# Reading an antibody interface on a SnoaL-like protein

The binder, an antibody Fv, covers a largely helical surface of a SnoaL-like protein from Marinicella, where leucines lie among amide and acidic side chains near the N-terminus. Structures and binding outcomes alike are computed, not measured.

Target sequence: MNNDPLKITELYFNLSNQANLNAIELLFHPEATYSSAHTGLYYGIDDIMAMMKKFFDQFSSIHWQINAMKATDQHITETEFTCLTTDHSGVVVERSGVERLVVVDALIRHVEVR

Starting binder: VH: QVQLQESGPGLVKPSETLSLTCTVSGGSLKSRYRSWGWIRQPPGKGLEWIGSIFRGKLILYNPSLKSRVTISVDTSKNQFSLKMNSMTAADTAVYYCARLEILGIDASIGHVDVYFEYWGQGTLVTVSS VL: QSALTQPPSVSGAPGQRVAISCTGSSANIGDDNDVHWYQQLPRTAPKLLIYGNDKRPSGVPDRFSGSQSGTSASLVITGLQPEDEADYFCQSTDSSLGKTVFGTGTKVTVL

The predicted pose of the binder on its target:
């Protein structure tokens, strides 16, 4: 069983790049929380997955480029990323940010995105 | 302590639909912490995974059976069910329901590494004309 | 078609060591998918014996051990007992087939 927070975080971004929401859902603790400066605050896996579906549906493609990833704590990872989105009209937008994951027992308990 | 009990007909005619039910006690099908599945075993042979319900919501099927299998949940009765269409003699088997645990997800394709911790006693289904 | 192959049978006298191989491929055991083992006594449901390659659930004696290397896994029974006479199945995930797969099964006979 892979309990390493860095490996779980790497998997989360890989699945996000595949838009594989079914697999992403399995990574979250059922009572996880999600805080994003961009999309807001969400409580529990149902709210988180609804937000992710709405977000991904806006785009014909999304790609997270990982610029750096480190464990800041036994349970906490920090990822610097650049996200490229292409909407359905073909408009490309690039933004950078920092995402922190709290991982316990191979499940994501909290996500913070700035 | 979780217990699982399969129920359904022991005899099915060729081309008919098998319908089996697993009744769960000592645990809840609404739980987002538990996952459940169906496995079958032809007499004297090995085991074949049919499909699973992950954490009360996501249902995945064995690709070889997917076209004729449906798994459903009735949370009010704490039961999950298996329907398998177009039964043939090759489908004669003991059918088990089970509780499973997720160990990990395959990074490349998002498939799930699981093991089956608790099993029902099984029910023999014979397909005979 | 079976993605995991086991010998059809192994045997040993009481007190001896037996080993059961589970031979897979780069698409399953070799793709960092763990191996799990089940014991099936005659006319009963399978029972989880080993999970995560080498971990024993509560109640499983320490004379059962599992290991994994490369594309193969092994279940070892030391101090073989008459009650160990059963069928044993390995199980893993196959990434190429996109599914859970079980081994072909091994009958252990206690002489």
């Amino acid at each position: 069983m892979n309990n390493d927070p860095l490996k779980i975080t790497e998997l989360y971004f890989n699945l996000s790049n595949q838009a594989n929401l079914n697999a992403i859902e399995l990574l979250f603790h059922p009572e996880a929380t999600y805080s994003s400066a961009h999309t807001g605050l969400y409580y529990g896996i149902d709210d988180i997955m609804a937000m992710m579906k709405k977000f991904f549906d806006q785009f014909s493609s999304i790609h997270w480029q990982i610029n750096a990833m480190k464990a800041t704590d036994q349970h906490i990872t920090e990822t610097e990323f650049t996200c490229l989105t292409t909407d359905h009209s073909g408009v490309v937008v690039e933004r950078s940010g920092v995402e922190r994951l709290v991982v316990v027992d191979a499940l994501i308990r909290h996500v913070e995105v700035r | 302590q979780v217990q699982l009990q399969e129920s359904g007909p022991g005899l099915v005619k060729p081309s008919e639909t098998l319908s089996l039910t697993c009744t769960v006690s000592g645990g809840s099908l609404k739980s987002r912490y538990r996952s459940w599945g169906w496995i079958r075993q032809p007499p004297g042979k090995g085991l074949e995974w049919i499909g699973s319900i992950f954490r009360g919501k996501l249902i995945l099927y064995n690709p070889s059976l997917k076209s004729r299998v449906t798994i459903s949940v009735d949370t009010s009765k704490n039961q999950f069910s298996l329907k398998m269409n177009s039964m043939t003699a090759a489908d004669t088997a003991v059918y088990y329901c089970a509780r499973l645990e997720i160990l990990g997800i395959d990074a490349s394709i998002g498939h799930v590494d699981v093991y089956f911790e608790y099993w029902g006693q099984g029910t023999l289904v014979t397909v005979s004309s | 078609q079976s993605a995991l192959t086991q010998p059809p049978s192994v045997s040993g006298a009481p007190g001896q060591r037996v080993a059961i191989s589970c031979t897979g491929s780069s698409a399953n055991i070799g793709d960092d998918n763990d191996v799990h083992w089940y014991q099936q006594l005659p006319r009963t449901a399978p029972k989880l014996l080993i999970y995560g390659n080498d971990k024993r659930p509560s109640g499983v004696p320490d004379r059962f051990s599992g290991s994994q290397s490369g594309t193969s896994a092994s279940l070892v029974i030391t101090g073989l007992q008459p009650e160990d006479e059963a069928d044993y199945f390995c199980q893993s995930t196959d990434s190429s087939l996109g599914k859970t797969v079980f081994g072909t099964g091994t009958k252990v006979t206690v002489l």

Binder residues carry H: or L: for the heavy or light chain, and target residues have no prefix. Numbering runs sequentially along each chain. Every step is compared with the template, the best design so far.

## Step 1

What follows from H:K57R + H:I102V?

Prediction: The modelled interface deteriorates, and the template stays. In CDR-H2, H:K57 forms salt bridges with E25 and D46, while H:I102 in CDR-H3 only grazes L26. The variant yields no reliable bound structure, so the cause is unclear, but keeping a positive charge does not guarantee keeping the interface.

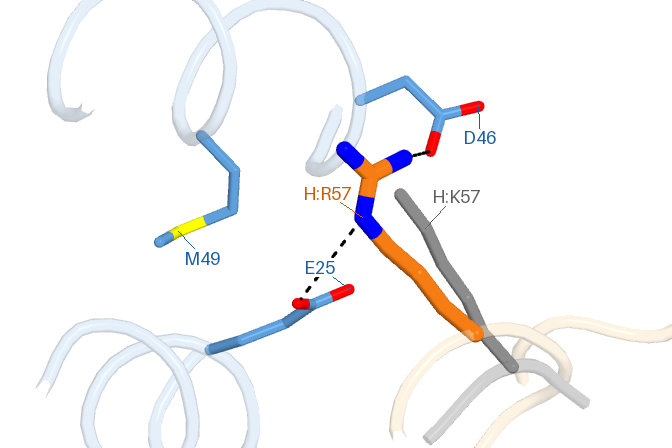
H:K57R near E25, D46 and M49, with the old side chain gray, the new one orange and target residues blue. Dashes in these pictures mark polar contacts in a single prediction; the discussion ignores those that don't recur across predictions.

## Step 2

How does H:L58I + H:L103Y + H:D106S fare?

Prediction: The modelled interaction gets stronger, making this the template. H:I58 in CDR-H2 keeps leucine's packing against N22 and L26 and adds E25, perhaps because its branching fits the helix better. In CDR-H3, H:Y103 still rests on M1 and gains a hydrogen bond to its backbone. H:S106 brushes L11, where aspartate had no steady contact. Any of the three could contribute.

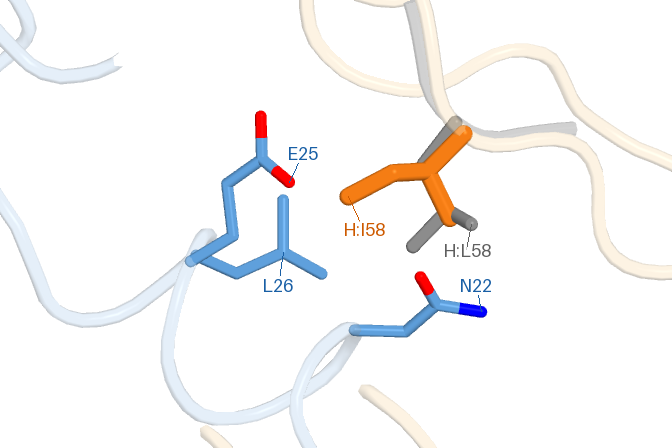
H:L58I beside N22, E25 and L26.

## Step 3

What happens with H:R32L + H:K57N + H:A107F?

Prediction: The modelled interface deteriorates sharply, and the template is kept. H:R32 in CDR-H1 and H:K57 both pair with E25 and D46, and neutral replacements cannot form those salt bridges. Phenylalanine also adds bulk where the backbone of H:A107, in CDR-H3, bonds to Q18. With no dependable pose, both explanations remain inferences.

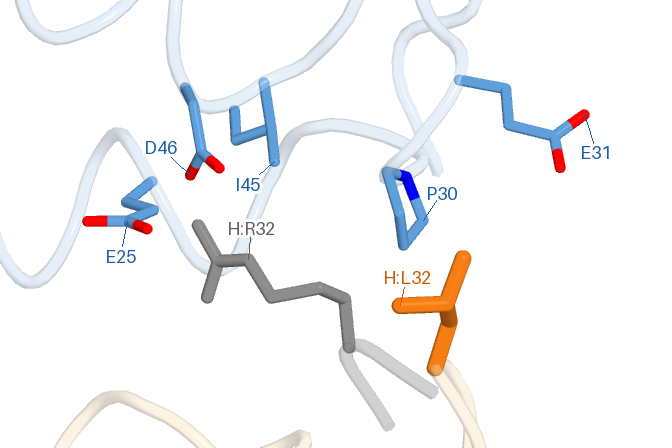
H:R32L with E25, P30, I45 and D46.

## Step 4

Where does H:R55T + H:V112Q lead?

Prediction: To a much weaker modelled interaction, so neither replacement is retained. H:R55 in CDR-H2 lies against L26 and hydrogen-bonds to the backbone of L26 and F28, which threonine may be too short to reach. Glutamine puts a polar group where H:V112, in CDR-H3, skims the hydrophobic L26. The model cannot place this variant with confidence.

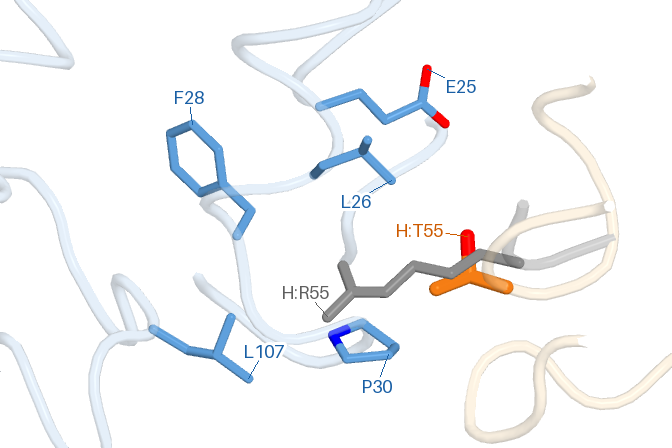
H:R55T near L26, F28 and P30.

## Step 5

What is the effect of H:R32V + H:Y103S?

Prediction: The modelled interaction gets weaker, leaving the template unchanged. H:V32 still contacts P30 but cannot make arginine's salt bridges with E25 and D46. H:S103 hardly reaches M1, giving up tyrosine's packing and hydrogen bond. Either loss could matter.

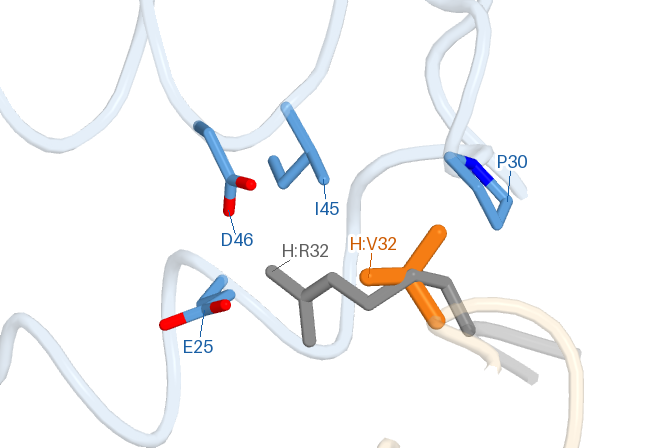
H:R32V with E25, P30 and D46.

## Step 6

How does the design respond to H:Y33K + H:R55Y + H:Y103R?

Prediction: Its modelled interface deteriorates, and the variant is set aside. In CDR-H1, H:K33 trades tyrosine's hydrogen bond to E31 for a salt bridge but leaves H29. H:Y55 spreads over E25, L26 and P30, keeping the bond to the F28 backbone but not the one to L26. H:R103 packs against M1 without bonding to it. The H:K57 bridge to D46 and the H:A107 bond to Q18 also disappear, so the losses may outweigh the new contacts.

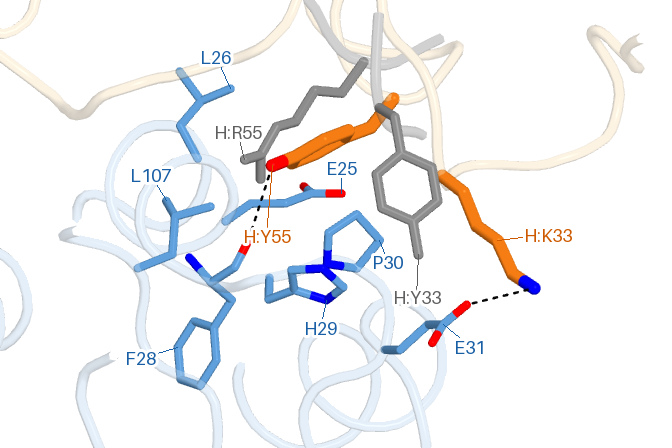
H:R55Y and H:Y33K around L26, F28, H29, P30 and E31.

## Step 7

What comes of H:K57H + H:I109N?

Prediction: The modelled interface improves, and both replacements join the template. H:H57 exchanges lysine's salt bridges for a hydrogen bond to E25. In CDR-H3, H:N109 bonds through its backbone to N20, where isoleucine made no lasting contact. Salt bridges from H:57 thus appear dispensable, perhaps because H:R32 already serves the same acidic pair.

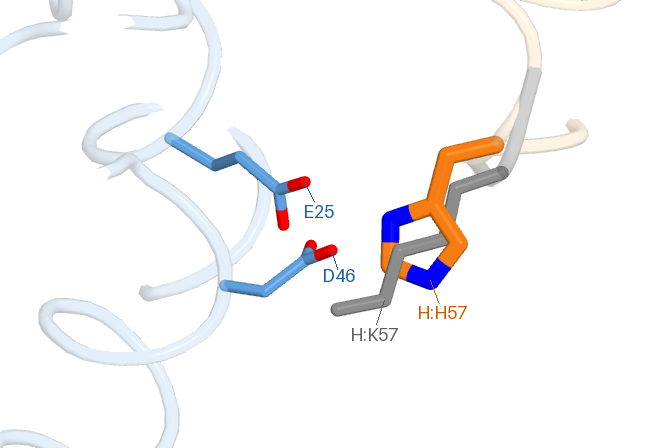
H:K57H beside E25 and D46.

## Step 8

What does H:I58L + H:A107S + H:G110A do?

Prediction: It weakens the modelled interaction, so the template stands. H:L58 holds L26 but loses N22 and E25, consistent with isoleucine fitting better. H:S107 preserves the backbone bond to Q18. H:G110 in CDR-H3 lightly touches L15, Q18, N20 and A23, whereas alanine touches only N20. H:R32 also loses its bridge to E25.

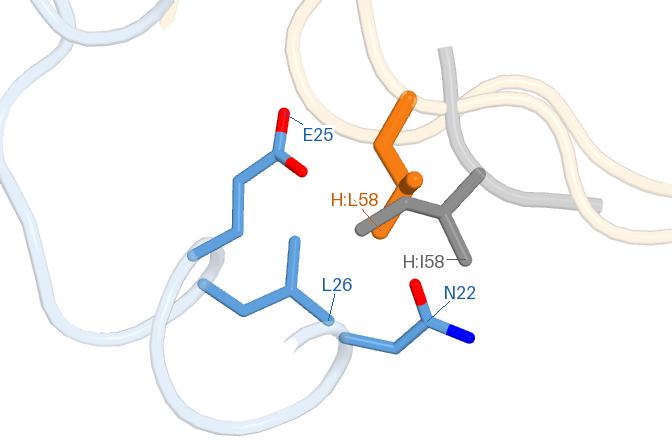
H:I58L against N22, E25 and L26.

## Step 9

How does H:G104S + H:S108A turn out?

Prediction: A stronger modelled interaction makes this the template. Both sites are in CDR-H3. H:S104 grazes M1 just as glycine does, and H:A108 turns a faint contact with Q18 into a backbone hydrogen bond, while H:F54 slips off L26. Since the new bond uses the main chain, the gain may reflect loop shape.

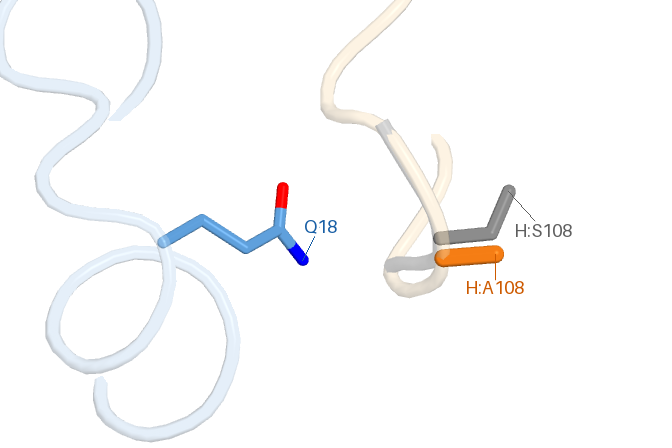
H:S108A next to Q18.

## Step 10

What results from H:I102K + H:G110Q?

Prediction: The modelled interface deteriorates, and neither replacement carries forward. H:K102 swaps isoleucine's hydrophobic packing on L26 for a bond to its backbone. H:Q110 keeps only a light touch on N20. Despite some added packing elsewhere, the H:R32 bridge to E25 and the H:Y103 bond to M1 are lost. Glycine at H:110 may let the loop settle closer to the target.

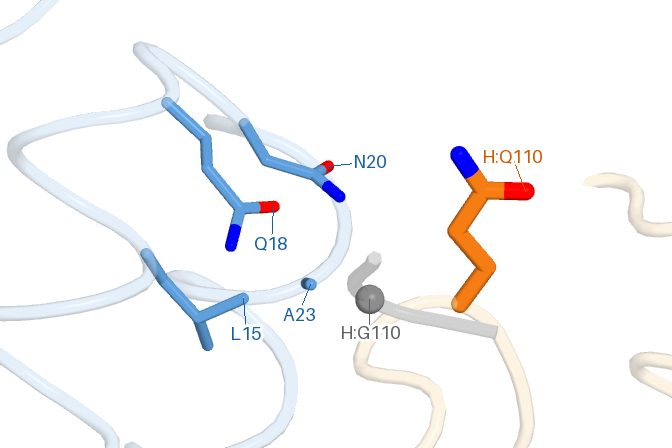
H:G110Q near L15, Q18, N20 and A23.

## Step 11

What should we expect of H:S31D + H:Y33R + H:N109T?

Prediction: The modelled interface improves, and the template takes all three. H:D31 in CDR-H1, like serine, has no steady target contact. H:R33 keeps P30 but leaves H29, H:T109 skims Q18 and N20 as asparagine does in the template, and H:F54 returns to L26. These contacts do not readily explain the gain.

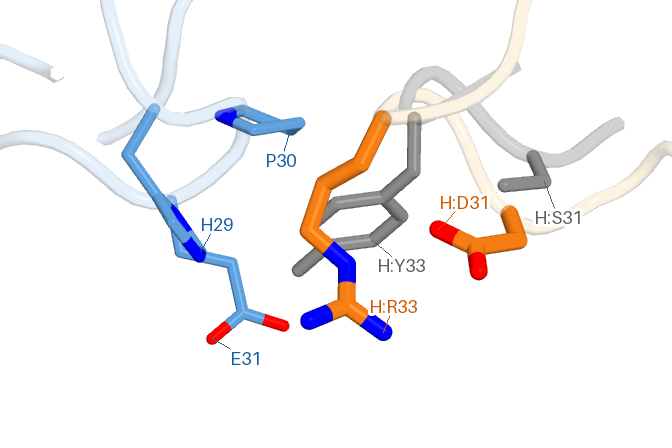
H:Y33R and H:S31D near H29, P30 and E31.

## Step 12

What changes with H:Y103I + H:S106E + H:A107V?

Prediction: The modelled interaction gets far weaker, and the template is retained. H:I103 loses the backbone-to-backbone bond with M1. H:E106 loses serine's light contacts with L11 and L15, leucines that offer a charge no partner. H:V107 adds L11 to alanine's contacts with N14 and Q18, but H:I102 comes off L26. The loop may sit less well overall.

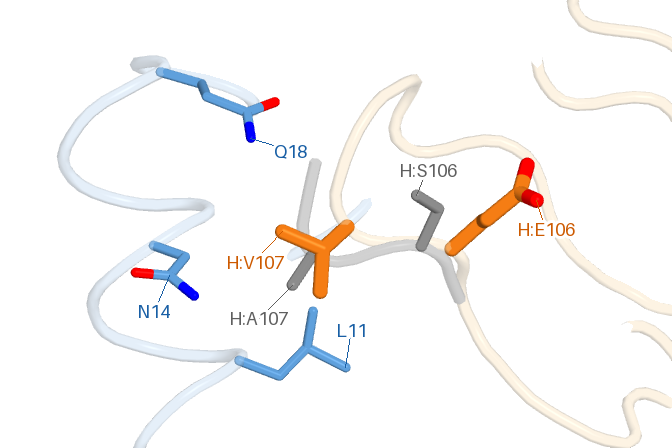
H:A107V and H:S106E beside L11, N14 and Q18.

## Step 13

How does H:R33L + H:A107L + H:T109I compare?

Prediction: The modelled interface deteriorates, so the template stays. H:L33 contacts P30 as arginine does. H:L107 shifts its packing from N14 to L11 while still bonding to Q18, and H:I109 brushes N20 but no longer Q18. These modest shifts point to no clear cause.

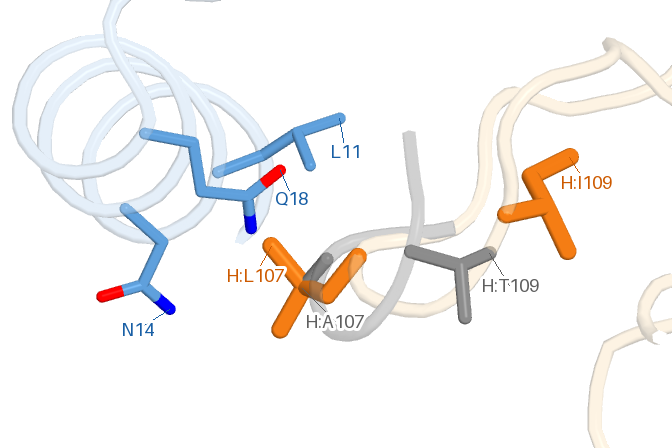
H:A107L and H:T109I near L11, N14 and Q18.

## Step 14

What about H:R33L + H:A107I + H:G110N?

Prediction: The modelled interaction weakens, and the template remains. H:L33 keeps P30, and H:I107 adds packing on Q18 to alanine's contacts, but H:N110 loses all of glycine's light contacts. Every variant replacing H:A107 or H:G110 fares worse, suggesting that small residues suit these sites, though none is tested alone.

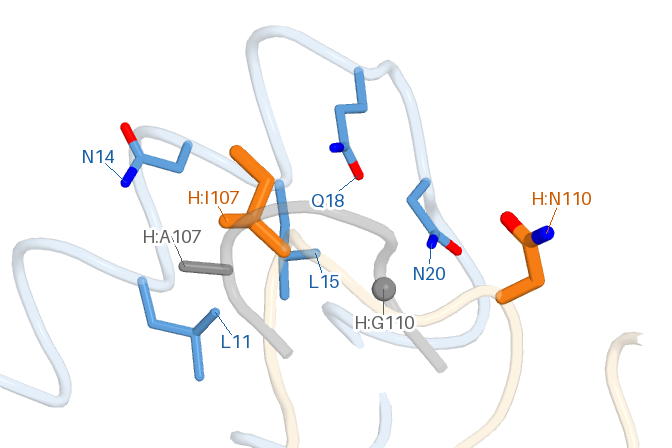
H:A107I and H:G110N with N14, L15, Q18 and N20.

## The resulting design

The best design comes from step 11, with a confidently modelled interface and predicted binding far better than the start. It carries H:S31D + H:Y33R + H:K57H + H:L58I + H:L103Y + H:G104S + H:D106S + H:S108A + H:I109T.

Final binder: VH: QVQLQESGPGLVKPSETLSLTCTVSGGSLKDRRRSWGWIRQPPGKGLEWIGSIFRGHIILYNPSLKSRVTISVDTSKNQFSLKMNSMTAADTAVYYCARLEIYSISAATGHVDVYFEYWGQGTLVTVSS VL: QSALTQPPSVSGAPGQRVAISCTGSSANIGDDNDVHWYQQLPRTAPKLLIYGNDKRPSGVPDRFSGSQSGTSASLVITGLQPEDEADYFCQSTDSSLGKTVFGTGTKVTVL

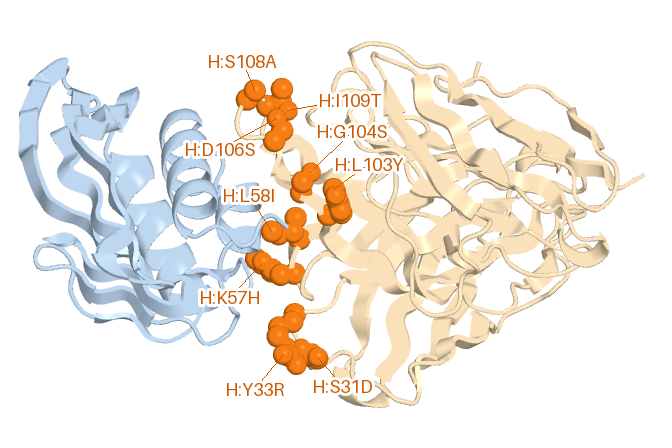
The final complex, with the target pale blue, the binder pale orange and side chains that differ from the start as orange spheres.

## What this target wants

The predictions favor a hydrophobic cluster around L26, formed by H:F54, H:I58, H:I102, H:I105 and H:V112, with H:I105 also covering M1 and L11. Beside it, they favor arginine at H:32 for E25 and D46, histidine at H:57 to hydrogen-bond with E25, and arginine at H:55 to reach the L26 backbone. H:R32 and H:R33 rest on P30.

In CDR-H3, they favor tyrosine at H:103, whose backbone bonds to M1, and small residues from H:106 to H:110 along the helix bearing N14 and Q18.

They disfavor removing the H:32 charge, shortening H:55, placing polar side chains at H:102 or H:112, putting an acid at H:106, and enlarging H:107 or H:110. Because replacements always come in groups, each single-position preference remains an inference.